# Reshaping a nanobody against an immunoglobulin V-set domain

The target is an immunoglobulin V-set domain-containing protein from Carnivora, possibly just one domain of a longer chain. The site is a face of strands bordered by loops.

Target sequence: MLGFYFLGHSFICQKAEVRGPEGGTLTAYCKYTSGWESYKKWWCRGKHWNSCRILVKTTGSERLMKKGQASIQDDHGIRTINMTLEELRRDDADTYRCGIEKTGKDLGYKFSVIIDPGRGPPP

The binder is a 115-residue nanobody with three recognition loops, CDR1 to CDR3.

Starting binder: EVQLVESGGGLVQAGESLRLSCAASGSISDQALMGWYRQPPGKQREGVAAILQDGETFYAESVKGRFAISKANAKNTVYLQMNSLRPEDTAVYYCKVGQGLKSYWGQGTQVTVSS

Co-folded model of the target and the binder:
Amino acid sequence: MLGFYFLGHSFICQKAEVRGPEGGTLTAYCKYTSGWESYKKWWCRGKHWNSCRILVKTTGSERLMKKGQASIQDDHGIRTINMTLEELRRDDADTYRCGIEKTGKDLGYKFSVIIDPGRGPPP
Amino acid sequence: EVQLVESGGGLVQAGESLRLSCAASGSISDQALMGWYRQPPGKQREGVAAILQDGETFYAESVKGRFAISKANAKNTVYLQMNSLRPEDTAVYYCKVGQGLKSYWGQGTQVTVSS
């Protein structure tokens, strides 16, 4: 099993797929290795790196940042990025990425969001 | 809607162990992140350890290998086993539950490690 210890630049979402119910809230977590704490963190929507639209970005601090449905919060102590998408709709299903803004190419990791149709009107 | 009660803090000598407990009541999401934060004297609160409902754990680098976070068989109680304590571990330790945009905090329990 290949670990993320090959030469220091690991950035991992916990799951390749994250699910949330239609009408509900989805939370995903990514973790990063030591040294990236004060860097800005972001997440975006889109399958391809060059066209992935930034949803919201931290300022380098641990302050919760919110823009529309999307939120992001960095925890420097345990090195996690908490990403939340509220009021889920079926068309929120897509490929997303979380990442770290740095000099040169950003670090990033993609994951799929799947919306379960479990919150429709009562039968 | 979530309430948290910490216990297990106290005064110990360097090298000794303590076990903190946090009992959570109320509705806990299966996507919740439960964990421990600490505020050392004169410093900002910092994350120490956290655990997801599926059992995955996260640790601050300064406590890796010394501290262990775990859950009881029920998902409503978390523990922090603190071994090989050092004076720099002195802090008020807070339990936290994060779910969605909401964070719930306990009142804190003092841990003091004397040299």

Residues are numbered sequentially along each chain, without antibody conventions. Every structure and outcome here is a computed prediction, with no laboratory measurement behind it. Each step alters the binder in the best design so far and is judged against that design.

## Step 1: Glu56→Tyr

Q: What does Glu56→Tyr do in CDR2?

A: It is predicted to impair binding. Glu56 packs against target Gln14 and forms a salt bridge with target Lys31; with tyrosine, no reliable pose emerges. Losing the negative charge opposite a lysine is a plausible cause. Glu56 stays.

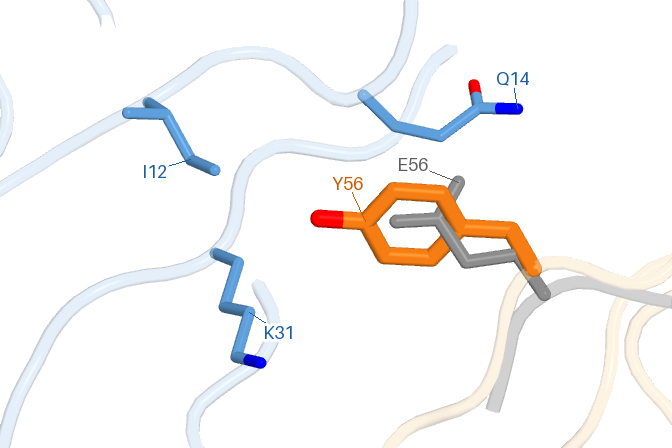
Glu56→Tyr, with the old side chain gray, the new one orange, and target Ile12, Gln14 and Lys31 blue. Each close-up shows one of several predicted models, with close polar atoms joined by dashes; only those that persist from model to model count as bonds in the text.

## Step 2: Gly100→Phe

Q: How does CDR3 respond to Gly100→Phe?

A: The swap is predicted to be very harmful. Gly100 only grazes target Thr25, Thr27, Asn82 and Thr84, and the variant cannot be placed with confidence. There may be no room for a ring so near the strands. Glycine stays.

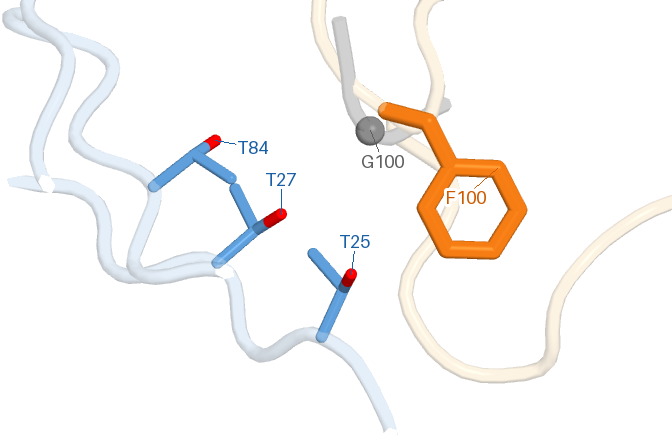
Gly100→Phe beside target Thr25, Thr27 and Thr84.

## Step 3: Gly98→Asn

Q: What about Gly98→Asn, in the same loop?

A: This is predicted to impair binding, so it is dropped. Gly98 brushes target Tyr29, while asparagine leaves the pose uncertain. The loop may need glycine's small size or backbone freedom.

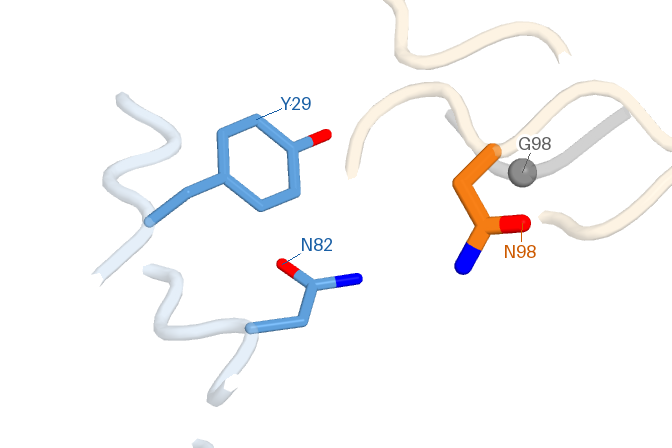
Gly98→Asn near target Tyr29 and Asn82.

## Step 4: Leu101→Thr

Q: What follows from Leu101→Thr in CDR3?

A: It is predicted to improve binding and is carried forward. Threonine preserves leucine's packing on target Leu64 and Thr84, and replaces packing on Glu86 with a hydrogen bond. Backbone hydrogen bonds also appear from binder Gln31 to target Tyr29 and binder Gly100 to target Thr84. A smaller, partly polar residue may let the loop settle better.

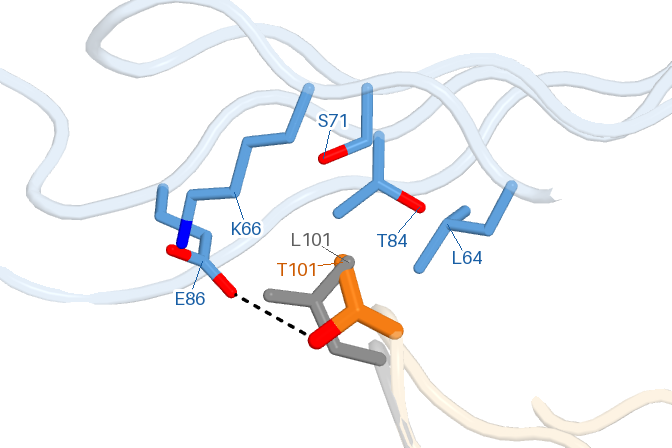
Leu101→Thr with target Leu64, Thr84 and Glu86.

## Step 5: Glu56→Ser and Thr101→Leu

Q: How do Glu56→Ser and Thr101→Leu fare together?

A: They are predicted to impair binding severely, and neither is kept. They remove the charge facing target Lys31 and the hydroxyl bonded to target Glu86, and no dependable pose remains. Their separate shares are unknown.

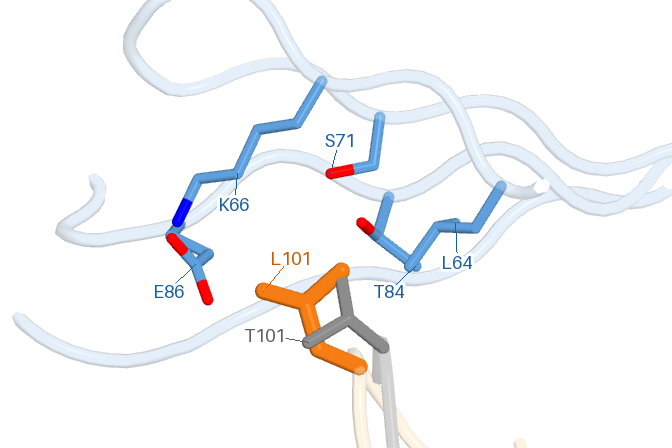
Thr101→Leu with target Leu64, Thr84 and Glu86.

## Step 6: Gln31→Trp and Asp54→Tyr

Q: What happens with Gln31→Trp in CDR1 plus Asp54→Tyr in CDR2?

A: The pair is predicted to be very harmful and is discarded. Binder Gln31 hydrogen-bonds with target Arg19, Thr27 and Tyr29 through backbone atoms, and binder Asp54 forms a salt bridge with target Lys15. With bulky aromatics in their place, the pose is unresolved; neither swap can be singled out.

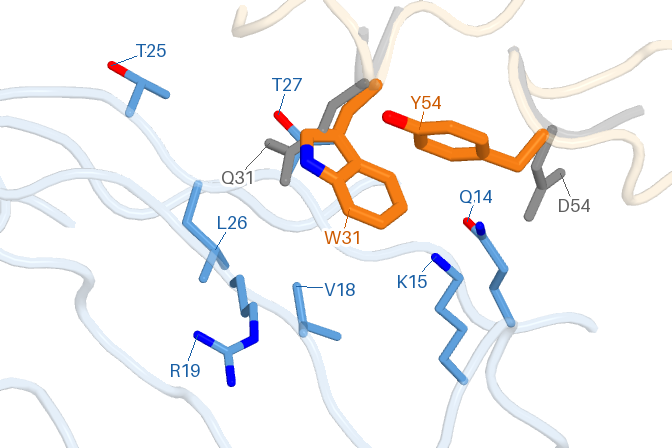
Gln31→Trp and Asp54→Tyr near target Lys15, Arg19 and Thr27.

## Step 7: Phe58→Gln and Tyr59→Leu

Q: What comes of pairing Phe58→Gln with Tyr59→Leu in CDR2?

A: Together they are predicted to impair binding, so both revert. Gln58 retains packing on target Lys31 and Ile78 but loses it on Gln14 and Thr80, while hydrogen-bonding to the backbone of Tyr32, Ile78 and Arg79. Tyr59 only skims target Gly77 and Ile78; Leu59 makes a backbone hydrogen bond to Arg79. Binder Asp54 loses its salt bridge. The new bonds apparently do not repay the losses.

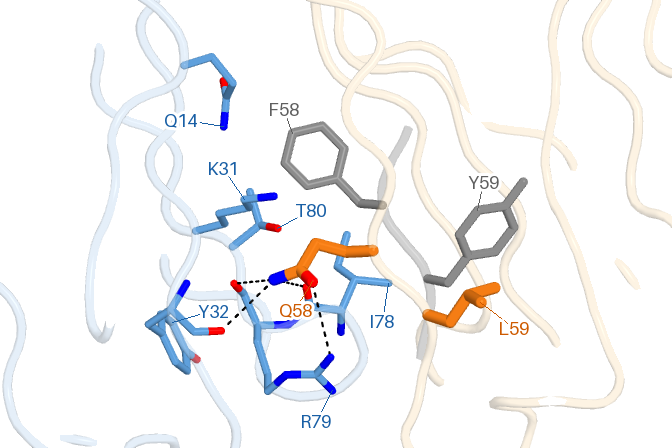
Phe58→Gln and Tyr59→Leu with target Lys31, Ile78, Arg79 and Thr80.

## Step 8: Gly100→Phe

Q: Does Gly100→Phe behave differently beside Thr101?

A: Again it is predicted to be very harmful. Gly100 now makes a backbone hydrogen bond to target Thr84, and phenylalanine gives no trustworthy pose. Crowding remains a likely explanation, and glycine stays.

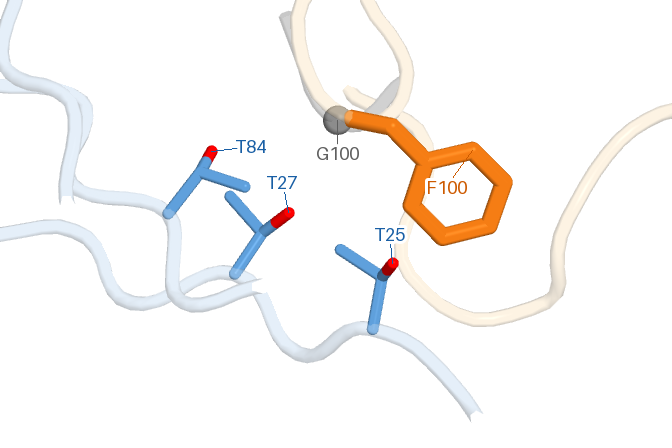
Gly100→Phe beside target Thr25, Thr27 and Thr84.

## Step 9: Leu52→Phe

Q: What is the effect of Leu52→Phe in CDR2?

A: The swap is predicted to be helpful and is kept. Leucine packs on target Tyr29; phenylalanine also reaches Lys31 and Thr80, suggesting that a broad ring covers this patch better. The pose shifts, bringing binder Tyr37 and Ala50 onto target Ile78, although binder Gln31 loses some hydrogen bonds and Leu33 leaves target Tyr29.

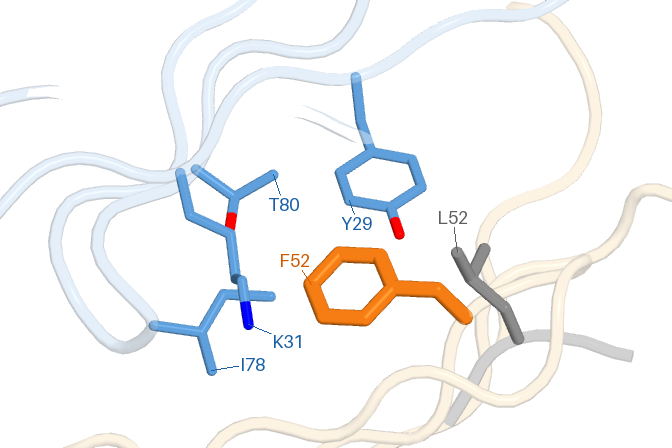
Leu52→Phe with target Tyr29, Lys31, Ile78 and Thr80.

## Step 10: Thr101→Leu

Q: In this shifted pose, what does Thr101→Leu do alone?

A: It is predicted to impair binding. Threonine here packs on target Leu64, and leucine adds Thr84, so the contacts do not explain the decline. Thr101 stays.

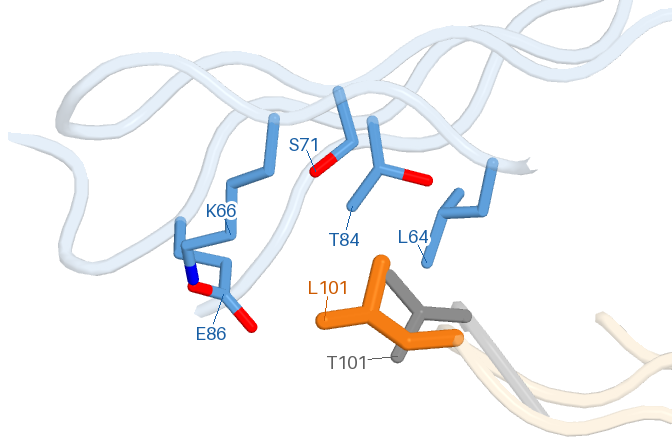
Thr101→Leu with target Leu64, Ser71 and Thr84.

## Step 11: Phe52→Tyr and Glu56→Asp

Q: How does CDR2 take Phe52→Tyr with Glu56→Asp?

A: The combination is predicted to improve binding, and both swaps go forward. Tyr52 keeps the ring's packing, reaches target Gln14 and hydrogen-bonds to target Thr80. The shorter Asp56 preserves the salt bridge with target Lys31. Binder Leu33 gains packing on target Tyr29 and Ile78, while binder Asp54 moves its hydrogen bond from Tyr29 to Gln14. Either swap could supply the benefit.

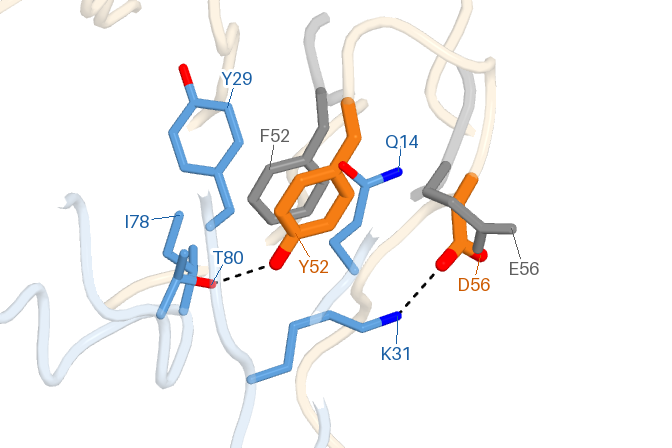
Phe52→Tyr and Glu56→Asp with target Gln14, Tyr29, Lys31 and Thr80.

## Step 12: Tyr52→His

Q: What does Tyr52→His do at the same spot?

A: It is predicted to be harmful. Histidine still packs on target Tyr29, Lys31 and Thr80, but loses the Gln14 contact and the hydrogen bond to Thr80. Its smaller ring probably lacks the reach. Tyr52 stays.

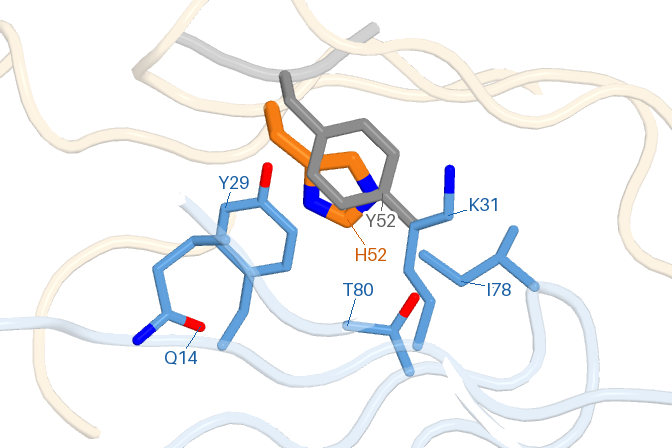
Tyr52→His with target Gln14, Tyr29, Lys31 and Thr80.

## Step 13: Lys96→Arg

Q: How does Lys96→Arg play out at the base of CDR3?

A: It is predicted to impair binding greatly and is rejected. Lysine forms a salt bridge with target Asp75, whereas arginine hydrogen-bonds to target Gln73. The pose shifts, and binder Leu33 loses its packing. Despite the shared charge, arginine's larger tip seems a poor fit.

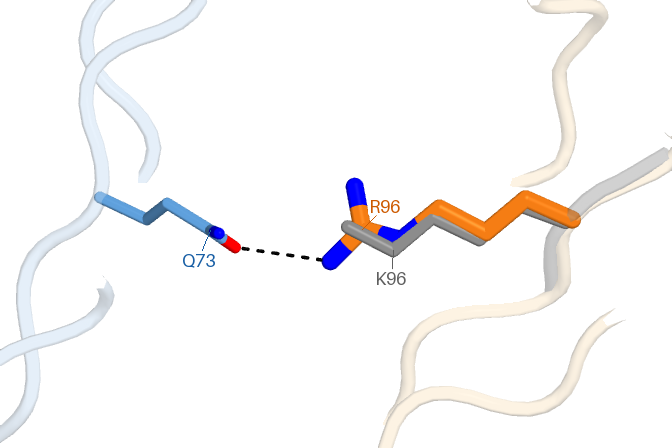
Lys96→Arg beside target Gln73, with the old binder laid onto the new pose.

## Step 14: Asp54→Leu

Q: What results from Asp54→Leu in CDR2?

A: The change is predicted to be very harmful. A hydrogen bond to target Gln14 gives way to packing on target Lys15. The pose moves, and binder Leu33, Tyr37 and Ala50 all lose target Ile78, which may be the larger cost. Asp54 stays.

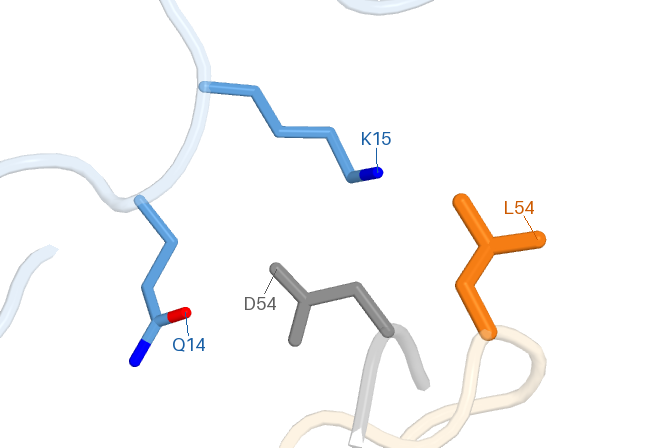
Asp54→Leu with target Gln14 and Lys15.

## Step 15: Asp56→Leu

Q: And Asp56→Leu, further along the loop?

A: This is predicted to impair binding. The salt bridge to target Lys31 disappears, and leucine merely brushes target Tyr29. Together with the earlier tyrosine result, this suggests the position needs an acid. Asp56 stays.

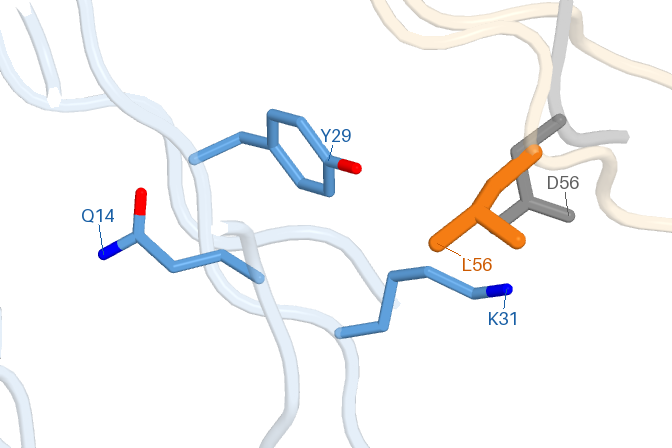
Asp56→Leu with target Gln14, Tyr29 and Lys31.

## Step 16: Asp54→Tyr

Q: What does Asp54→Tyr do by itself?

A: It is predicted to be harmless, but brings no clear gain, so Asp54 stays. Like leucine, tyrosine trades the hydrogen bond to target Gln14 for packing on Lys15, yet the pose holds. The acid thus appears dispensable; the local contacts do not show why the replacements differ.

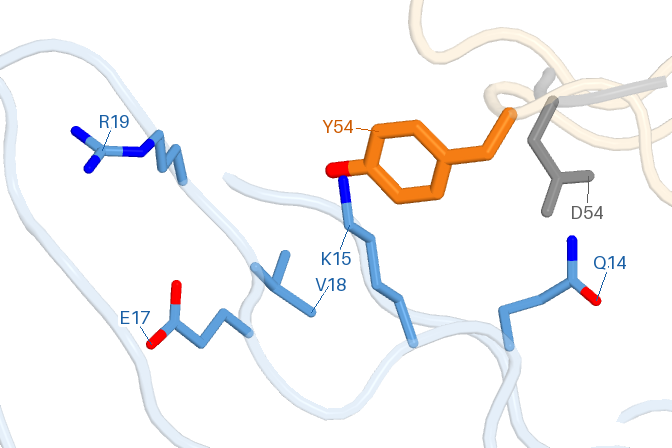
Asp54→Tyr with target Gln14, Lys15 and Arg19.

## Step 17: Phe58→Leu

Q: How does Phe58→Leu fare in CDR2?

A: It is predicted to impair binding sharply. Phe58 lies against target Gly77, Ile78 and Arg79, while leucine yields no convincing pose. Hydrophobicity alone seems insufficient without the ring's broad face. Phe58 stays.

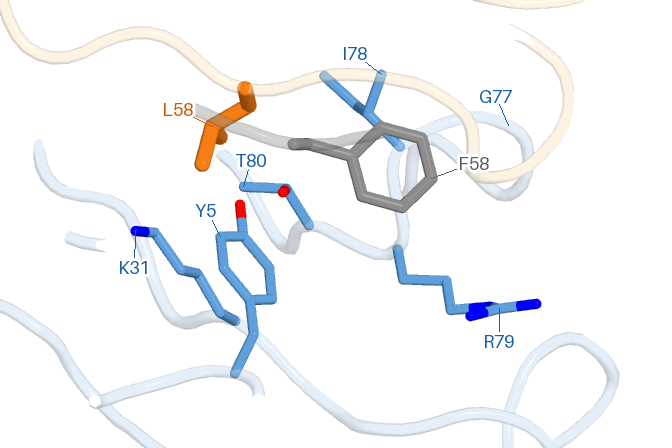
Phe58→Leu with target Gly77, Ile78 and Arg79.

## Step 18: Leu33→Ile

Q: What does Leu33→Ile do in CDR1?

A: It is predicted to be helpful and is kept. Isoleucine retains packing on target Tyr29 but gives up Ile78, and binder Tyr52 and Asp54 lose target Gln14. Meanwhile, binder Thr101 gains target Ser71, Ile72 and Gln73. The benefit may be indirect, with the different branching letting CDR3 seat more closely.

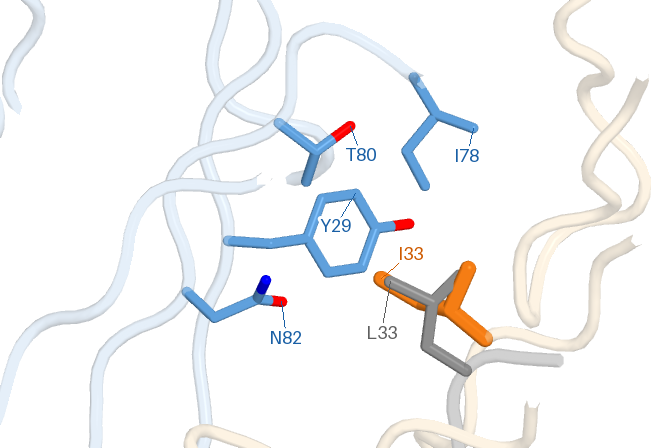
Leu33→Ile with target Tyr29, Ile78, Thr80 and Asn82.

## What this target wants from a binder

The best design overall comes from step 18 and carries Leu33→Ile, Leu52→Tyr, Glu56→Asp and Leu101→Thr. It is predicted to bind far better than the starting design, with a confidently modelled interface.

Final binder: EVQLVESGGGLVQAGESLRLSCAASGSISDQAIMGWYRQPPGKQREGVAAIYQDGDTFYAESVKGRFAISKANAKNTVYLQMNSLRPEDTAVYYCKVGQGTKSYWGQGTQVTVSS

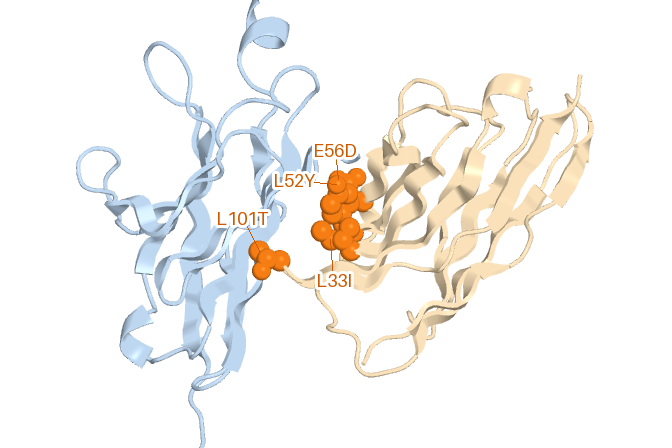
The final complex, with the target pale blue, the binder pale orange and the side chains that differ from the start as orange spheres.

The predictions favor aromatic rings at binder positions 52 and 58: tyrosine over target Tyr29, Lys31 and Thr80, and phenylalanine along target Gly77 to Arg79. They favor an acid at binder 56 facing target Lys31, and lysine at binder 96 facing target Asp75.

Compact, branched side chains suit binder positions 33 and 101. Isoleucine rests on target Tyr29, while threonine nestles among target Leu64, Ser71 to Gln73 and Asn82 to Thr84, hydrogen-bonding to Thr84. Binder Tyr37 and Ala50, never varied, pack on target Ile78, with Tyr37 also hydrogen-bonding to target Asp75.

The predictions argue against enlarging binder Gly98 or Gly100, removing the charge at 56 or the ring at 58, and placing histidine at 52, arginine at 96, or leucine at 54 or 101.